Substitutions in a minibinder against a Methylomonas TNase-like protein

The surface this binder covered was mostly β-strand, bordered by loops and one side of a helix. It belongs to a TNase-like domain-containing protein from Methylomonas, and the binder was a helical minibinder of 75 residues. Every structure here was modelled, and every verdict on binding is a prediction drawn from those models rather than a measurement.

Target sequence: MNPSGQTGRLVVLLSLFLLAGTAQAQRLLGVVIGVHDGDTLTLLTDDRQTLKVRLAKIDAPELSQAYGQAAKHGLSDTTYRRRVTVEYTQQDRYGRLIGHVDVGGQDVNLAQVAKGLAWVYRQYSNDPVFLQAERTAQASHLGLWQDPNPIAPWEFRRTEDAR

Starting binder sequence: MRRKRRKYIYLSPELKREMREIFEKRYGDTSGEITEEYADRFFDELAKLADKYGIDDKETFFNQYADFTEELRSQ

1. R3N replaced an arginine in the binder's N-terminal loop with a small neutral amide. The starting design could not be placed reliably on the target, so R3 had no assignable partners. With this substitution, binding was expected to stay about level with the start. The placement remained uncertain, and R3 was kept.

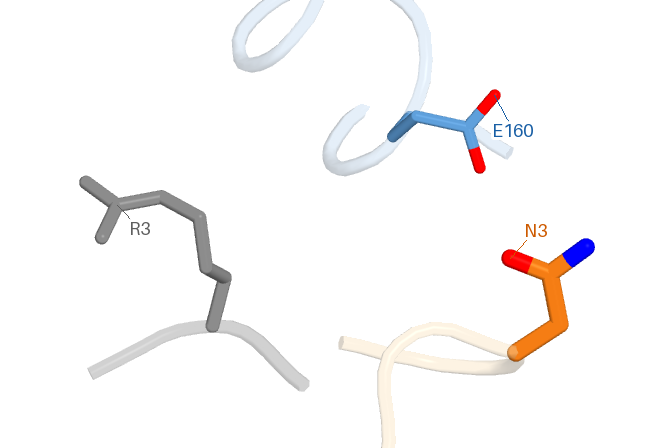
R3N near target E160, with the old binder overlaid on the new pose; the old side chain is gray, the new one orange and target residues blue. Dashes in these pictures mark polar contacts in a single prediction; the text counts only contacts that most of the models share.

2. R2Y put an aromatic ring in place of the neighbouring arginine, whose partners were equally unknown. Compared with the starting design, it was predicted to leave affinity about the same. No dependable binding mode emerged, and the substitution was dropped.

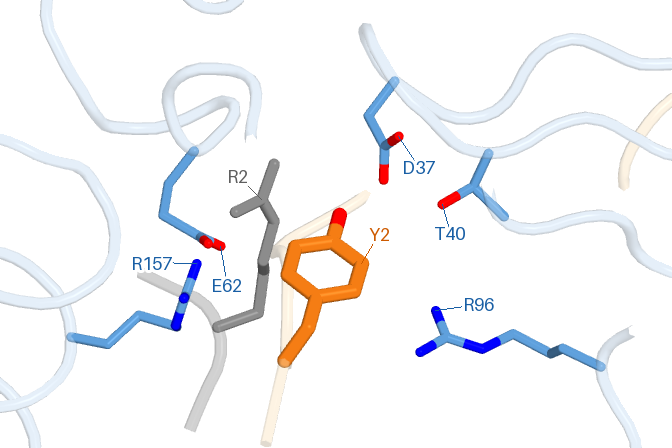
R2Y with target D37, T40, E62, R96 and R157, the old binder overlaid on the new pose.

3. N63H exchanged an amide for an imidazole in the binder's third helix, again with no contacts to go on. The prediction flagged a possible loss of affinity against the start. Neither version had a trustworthy pose, so contacts could not explain the loss. N63 stayed.

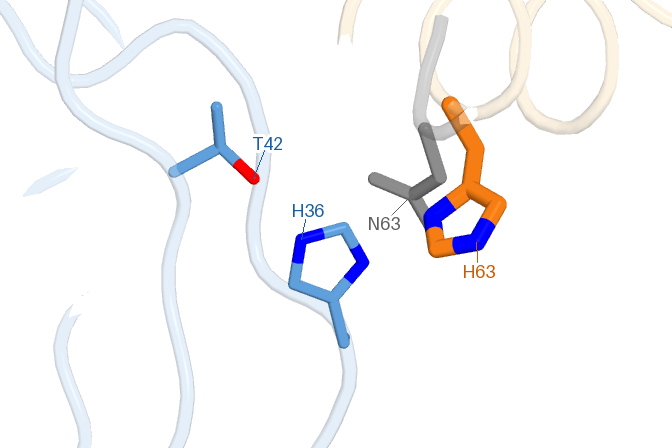
N63H with target H36 and T42.

4. E59F swapped a glutamate in the third helix, with no established partners, for a large hydrophobic ring. By the prediction, this variant probably bound about as strongly as the start. Its position on the target was still unresolved, and it was not carried forward.

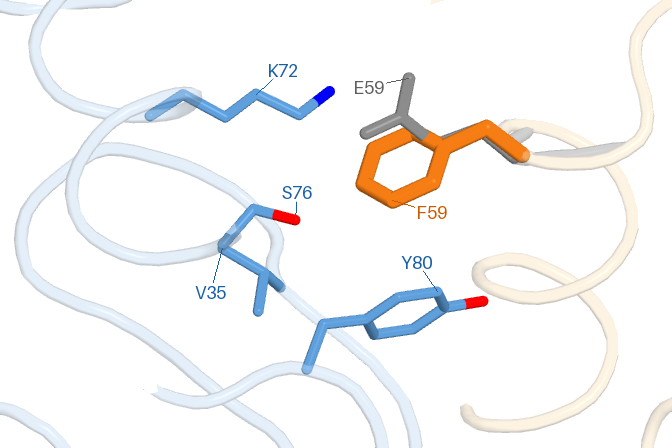
E59F with target V35, K72, S76 and Y80, the old binder superposed on the new pose.

5. T69Q lengthened a polar side chain further along the same helix, where the threonine's contacts were undefined. The variant showed essentially unchanged predicted binding. This model could be interpreted, with Q69 lying against target T50 and hydrogen bonding to it, but that brought no clear advantage. The start remained the best design so far.

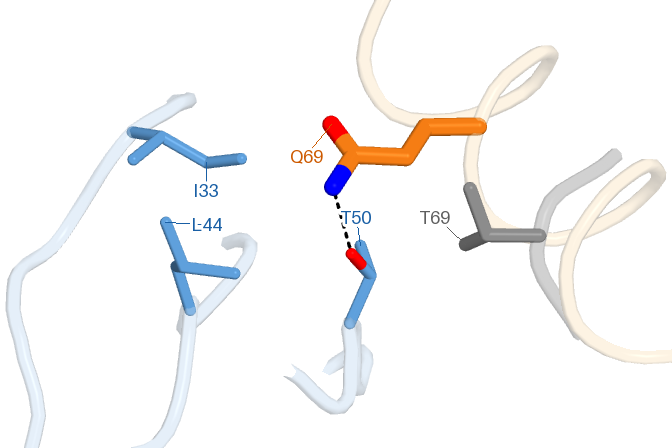
T69Q with target I33, L44 and T50.

6. T69I replaced the same unplaced threonine with a side chain that is also β-branched but wholly nonpolar. Once it was made, binding was expected to remain close to that of the start. The model gave no reliable contacts for I69, and threonine was retained.

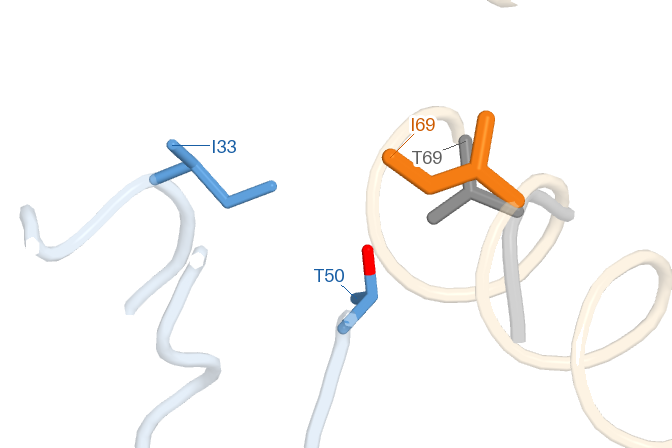
T69I with target I33 and T50, the old binder superposed on the new pose.

7. R73Q put a shorter, neutral amide near the end of the third helix, in place of an arginine with no assignable contacts. Compared with the start, it was predicted to enhance affinity greatly. The binder now had a well-defined pose, in which Q73 hydrogen bonded to the backbone of target R48 and T50 and rested against Q49. An amide can both donate and accept hydrogen bonds, which probably suited the exposed backbone of this strand. Removing a positive charge near target R48 may also have helped. This became the best design so far.

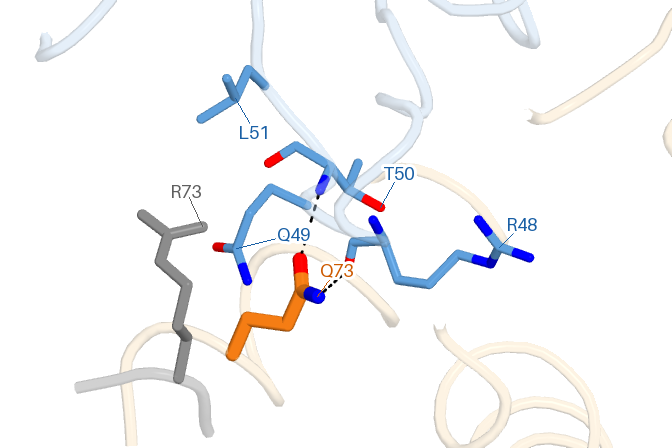
R73Q with target R48, Q49, T50 and L51.

8. F43T shrank a phenylalanine in the binder's second helix that had packed against target I33, Y80 and R81. The prediction pointed to a loss of affinity relative to the R73Q design. T43 reached only I33, and the binder shifted. Its Y27 lost contact with target L44 and R48 and its hydrogen bond to T50, while binder D29 gained packing and a salt bridge with R48, and binder Y38 met L44. The ring seems to have held the pose by spanning a patch too wide for threonine. F43 was kept.

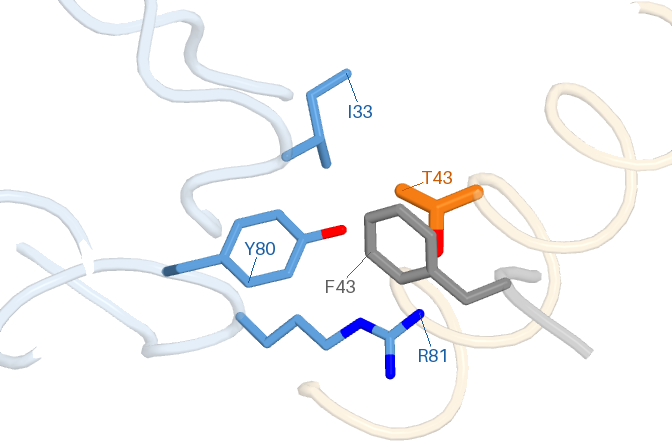
F43T with target I33, Y80 and R81.

9. F62Y/D67H changed two residues in the third helix. F62 had only grazed target Y80 and R81, whereas D67 had formed a salt bridge with target K52. In the model, this variant probably bound far less strongly than the best design so far. Y62 brushed I33, Y80 and R81, and H67 made only glancing contact with K52. New contacts from binder R6, F42 and E70 to target L63, I33 and T42, respectively, did not compensate. The lost salt bridge is a plausible cause, but the added hydroxyl could also have mattered, and neither substitution was tried alone. Both were dropped.

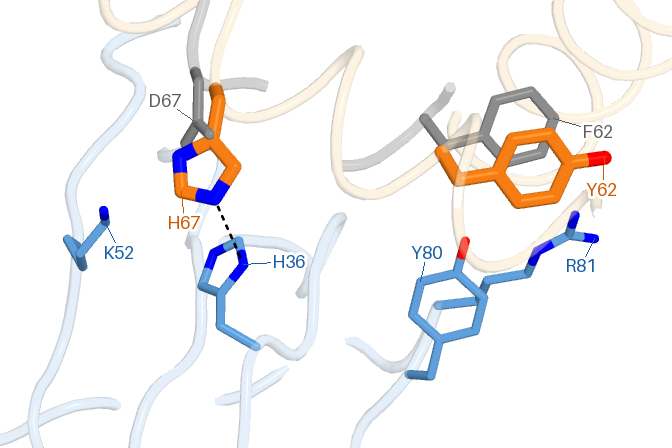
F62Y/D67H with target H36, K52, Y80 and R81.

10. Q73Y put a phenol ring where glutamine had bonded to the backbone of target R48 and T50 and leaned on Q49. The variant showed greatly reduced predicted binding, and the binder could no longer be placed with confidence. Since both arginine and tyrosine fared much worse than glutamine, this site probably depended on the reach and hydrogen bonding of the amide, and a neutral side chain alone was not enough. Q73 stayed.

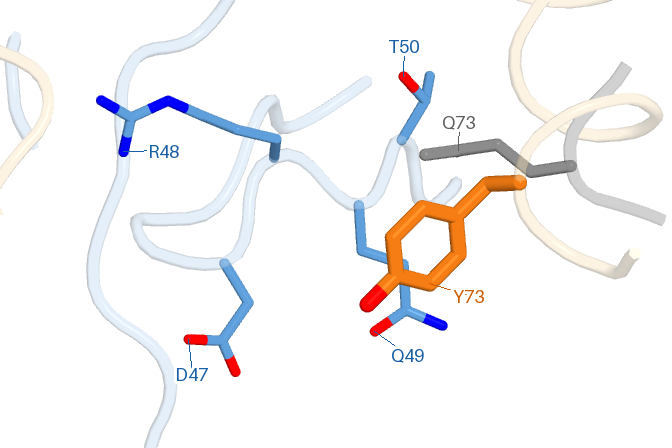
Q73Y with target D47, R48, Q49 and T50.

11. N63S shortened the third-helix asparagine that lay against target H36. With serine there, binding was expected to fall sharply relative to the best design so far. The pose again became uncertain. The larger histidine had also done worse in the starting background, which suggests that asparagine had a size and polar geometry that neither replacement could supply. N63 was retained.

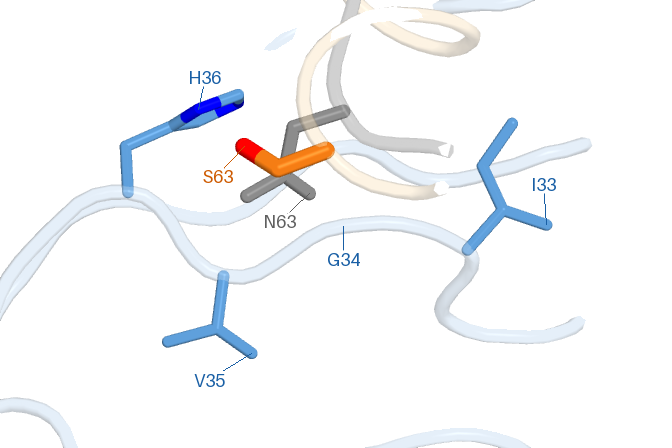
N63S with target I33, G34, V35 and H36.

12. I34V trimmed one carbon from a residue in the loop between the binder's first two helices. I34 had packed against target V31, L44 and R48, with its backbone hydrogen bonded to D46 and R83. Compared with the best design so far, the substitution was predicted to enhance affinity. V34 kept all the same partners, so the contacts do not explain the gain, although valine may have fitted a tight space more comfortably. I34V was carried forward with R73Q.

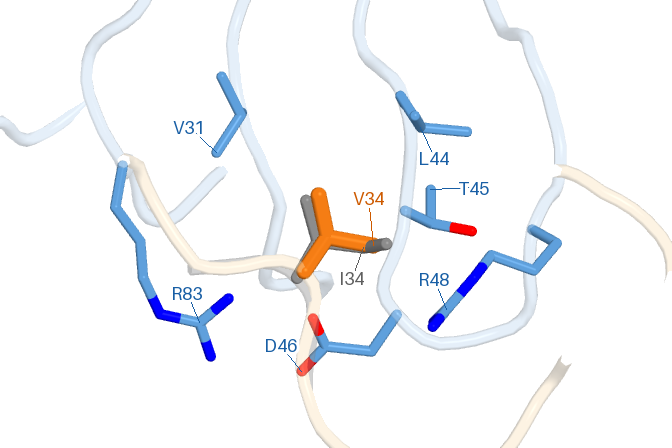
I34V with target V31, L44, T45, D46, R48 and R83.

13. D29A removed a carboxylate from the same loop, at a residue whose backbone had hydrogen bonded to target R48. The prediction flagged a loss of affinity against the I34V/R73Q design. A29 made no consistent contact, and binder T30 and E33 lost their packing against target R48 and D46, respectively, although binder Q73 gained a hydrogen bond to T50. Alanine has the same backbone groups, so the aspartate probably acted indirectly, by shaping the loop or offering negative charge near R48. D29 was kept.

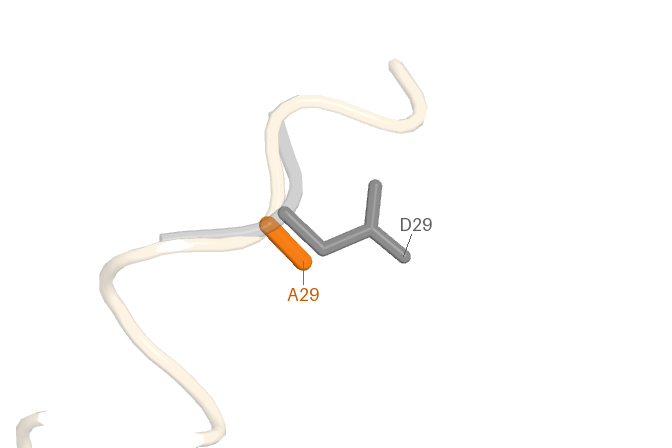
D29A, with no target residue near enough to be drawn.

14. A39F introduced a bulky ring in the second helix, where the alanine methyl had sat against target V31. Judging by the model, this variant probably bound far less strongly than the best design so far. F39 reached L44 as well as V31, and binder V34 and Y38 gained contact with target D46 and R48, respectively. However, binder Y27 lost its hold on L44 and T50, and the backbone of binder S31 lost its bond to R48. The ring probably crowded a closely fitted region and displaced useful neighbours. A39 stayed.

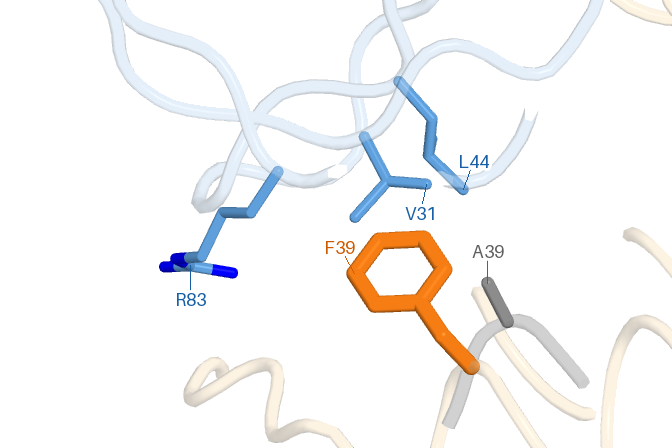
A39F with target V31, L44 and R83.

15. R6E reversed a charge in the N-terminal loop, where the arginine had made no lasting contact with the target. The variant showed improved predicted binding. E6 hydrogen bonded to target H36 and packed against both H36 and L63. A carboxylate can accept a hydrogen bond from a histidine ring, which may have given this very basic tail a point of attachment. R6E joined the best design so far.

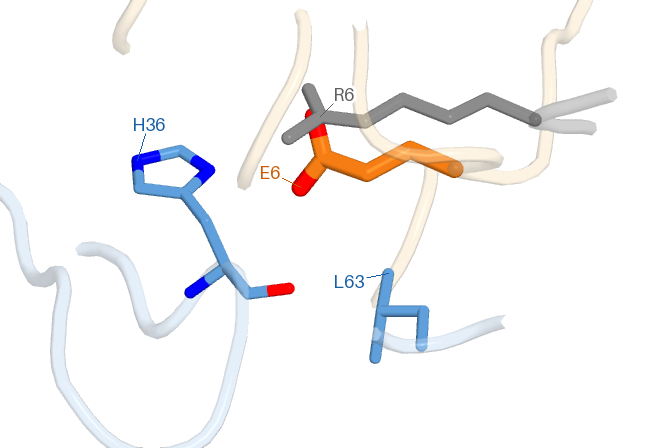
R6E with target H36 and L63.

16. E59F was tried again, now in the R6E/I34V/R73Q design, where E59 only skimmed K72 and S76 on the target helix. In this setting, binding was expected to increase. F59 packed against target V35, K72 and Y80, probably covering a nonpolar patch that includes the aliphatic part of the lysine. The same substitution had made little difference to the start, perhaps because the ring could help only once the rest of the binder was seated. It was carried forward.

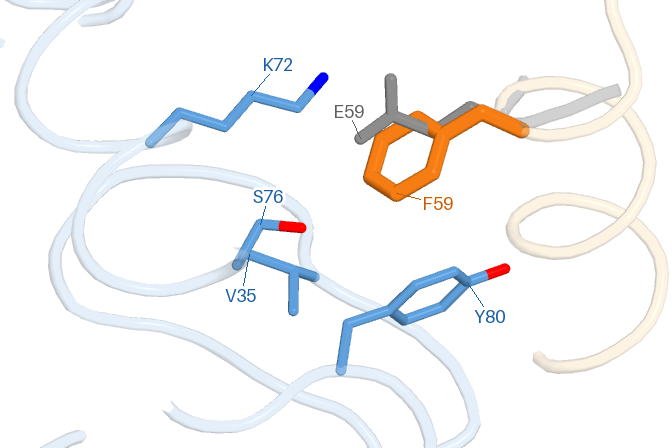
E59F with target V35, K72, S76 and Y80.

17. R26F/F62N added a ring to the first helix and removed one from the third. R26 had made marginal contact with target R48, as had F62 with target I33, Y80 and R81. Compared with the best design so far, the pair was predicted to enhance affinity. F26 still only grazed R48, while N62 hydrogen bonded to Y80. Binder F42 traded its contact with target L44 for I33, and binder F59 gained S76. The new hydrogen bond and the removal of positive charge near R48 are both plausible contributors, but their effects could not be separated. Both substitutions were kept.

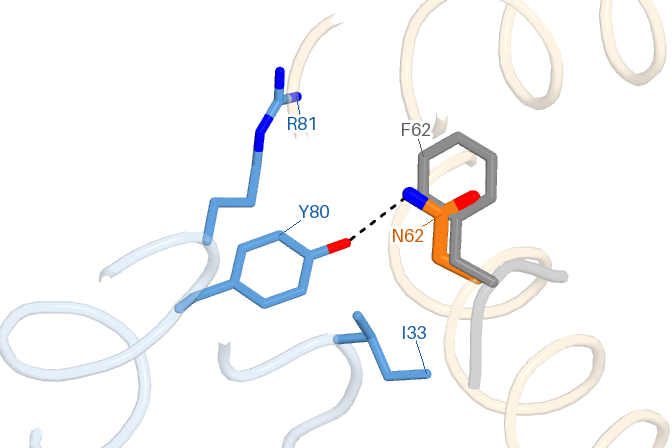
F62N with target I33, Y80 and R81.

The best design overall was R6E/R26F/I34V/E59F/F62N/R73Q. It had a confidently modelled interface and was predicted to bind far better than the start.

Final binder sequence: MRRKREKYIYLSPELKREMREIFEKFYGDTSGEVTEEYADRFFDELAKLADKYGIDDKFTFNNQYADFTEELQSQ

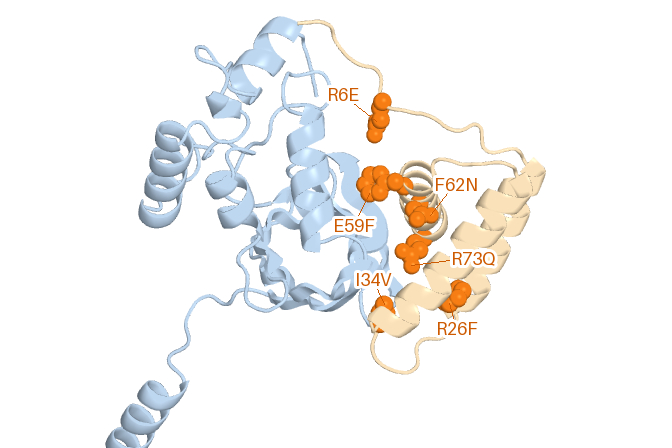
The final complex, with the target in pale blue, the binder in pale orange and the side chains that differ from the start as orange spheres.

The predictions favor a binder that meets the target's R48 to K52 strand with well-matched polar groups. The clearest preference is for glutamine at binder position 73, bonded to the strand's backbone. In the final model it was supported by binder T69, hydrogen bonded to target T50, and by binder D67 and E70, salt bridged to K52. Asparagine is favored at binder position 63, where it lay against target H36 and bonded to the backbone of V35.

On the nonpolar patches, the favored size depends on the site. Phenylalanine suits binder position 43, over target I33, Y80 and R81, and in a seated binder it also suits position 59, over V35, K72, S76 and Y80. Near target V31 and L44, smaller residues are favored: valine at binder position 34 and alanine at 39, with binder Y27 reaching L44, R48 and T50. The loop carrying binder D29 presented its backbone to target R48, and binder E33, E36 and D40 paired with target R83, R82 and R81, respectively, although those acids were never varied. Glutamate is favored over arginine at binder position 6, even though it was not among the final model's contacts, and binder F26 and N62 are supported only as a pair.

The predictions argue against arginine or tyrosine at binder position 73, histidine or serine at 63, a bulky ring at 39, threonine at 43, alanine at 29, and the F62Y/D67H combination. Several of these variants made new contacts and still lost predicted affinity, so an added contact has to be weighed against the packing, hydrogen bonds and salt bridges given up for it.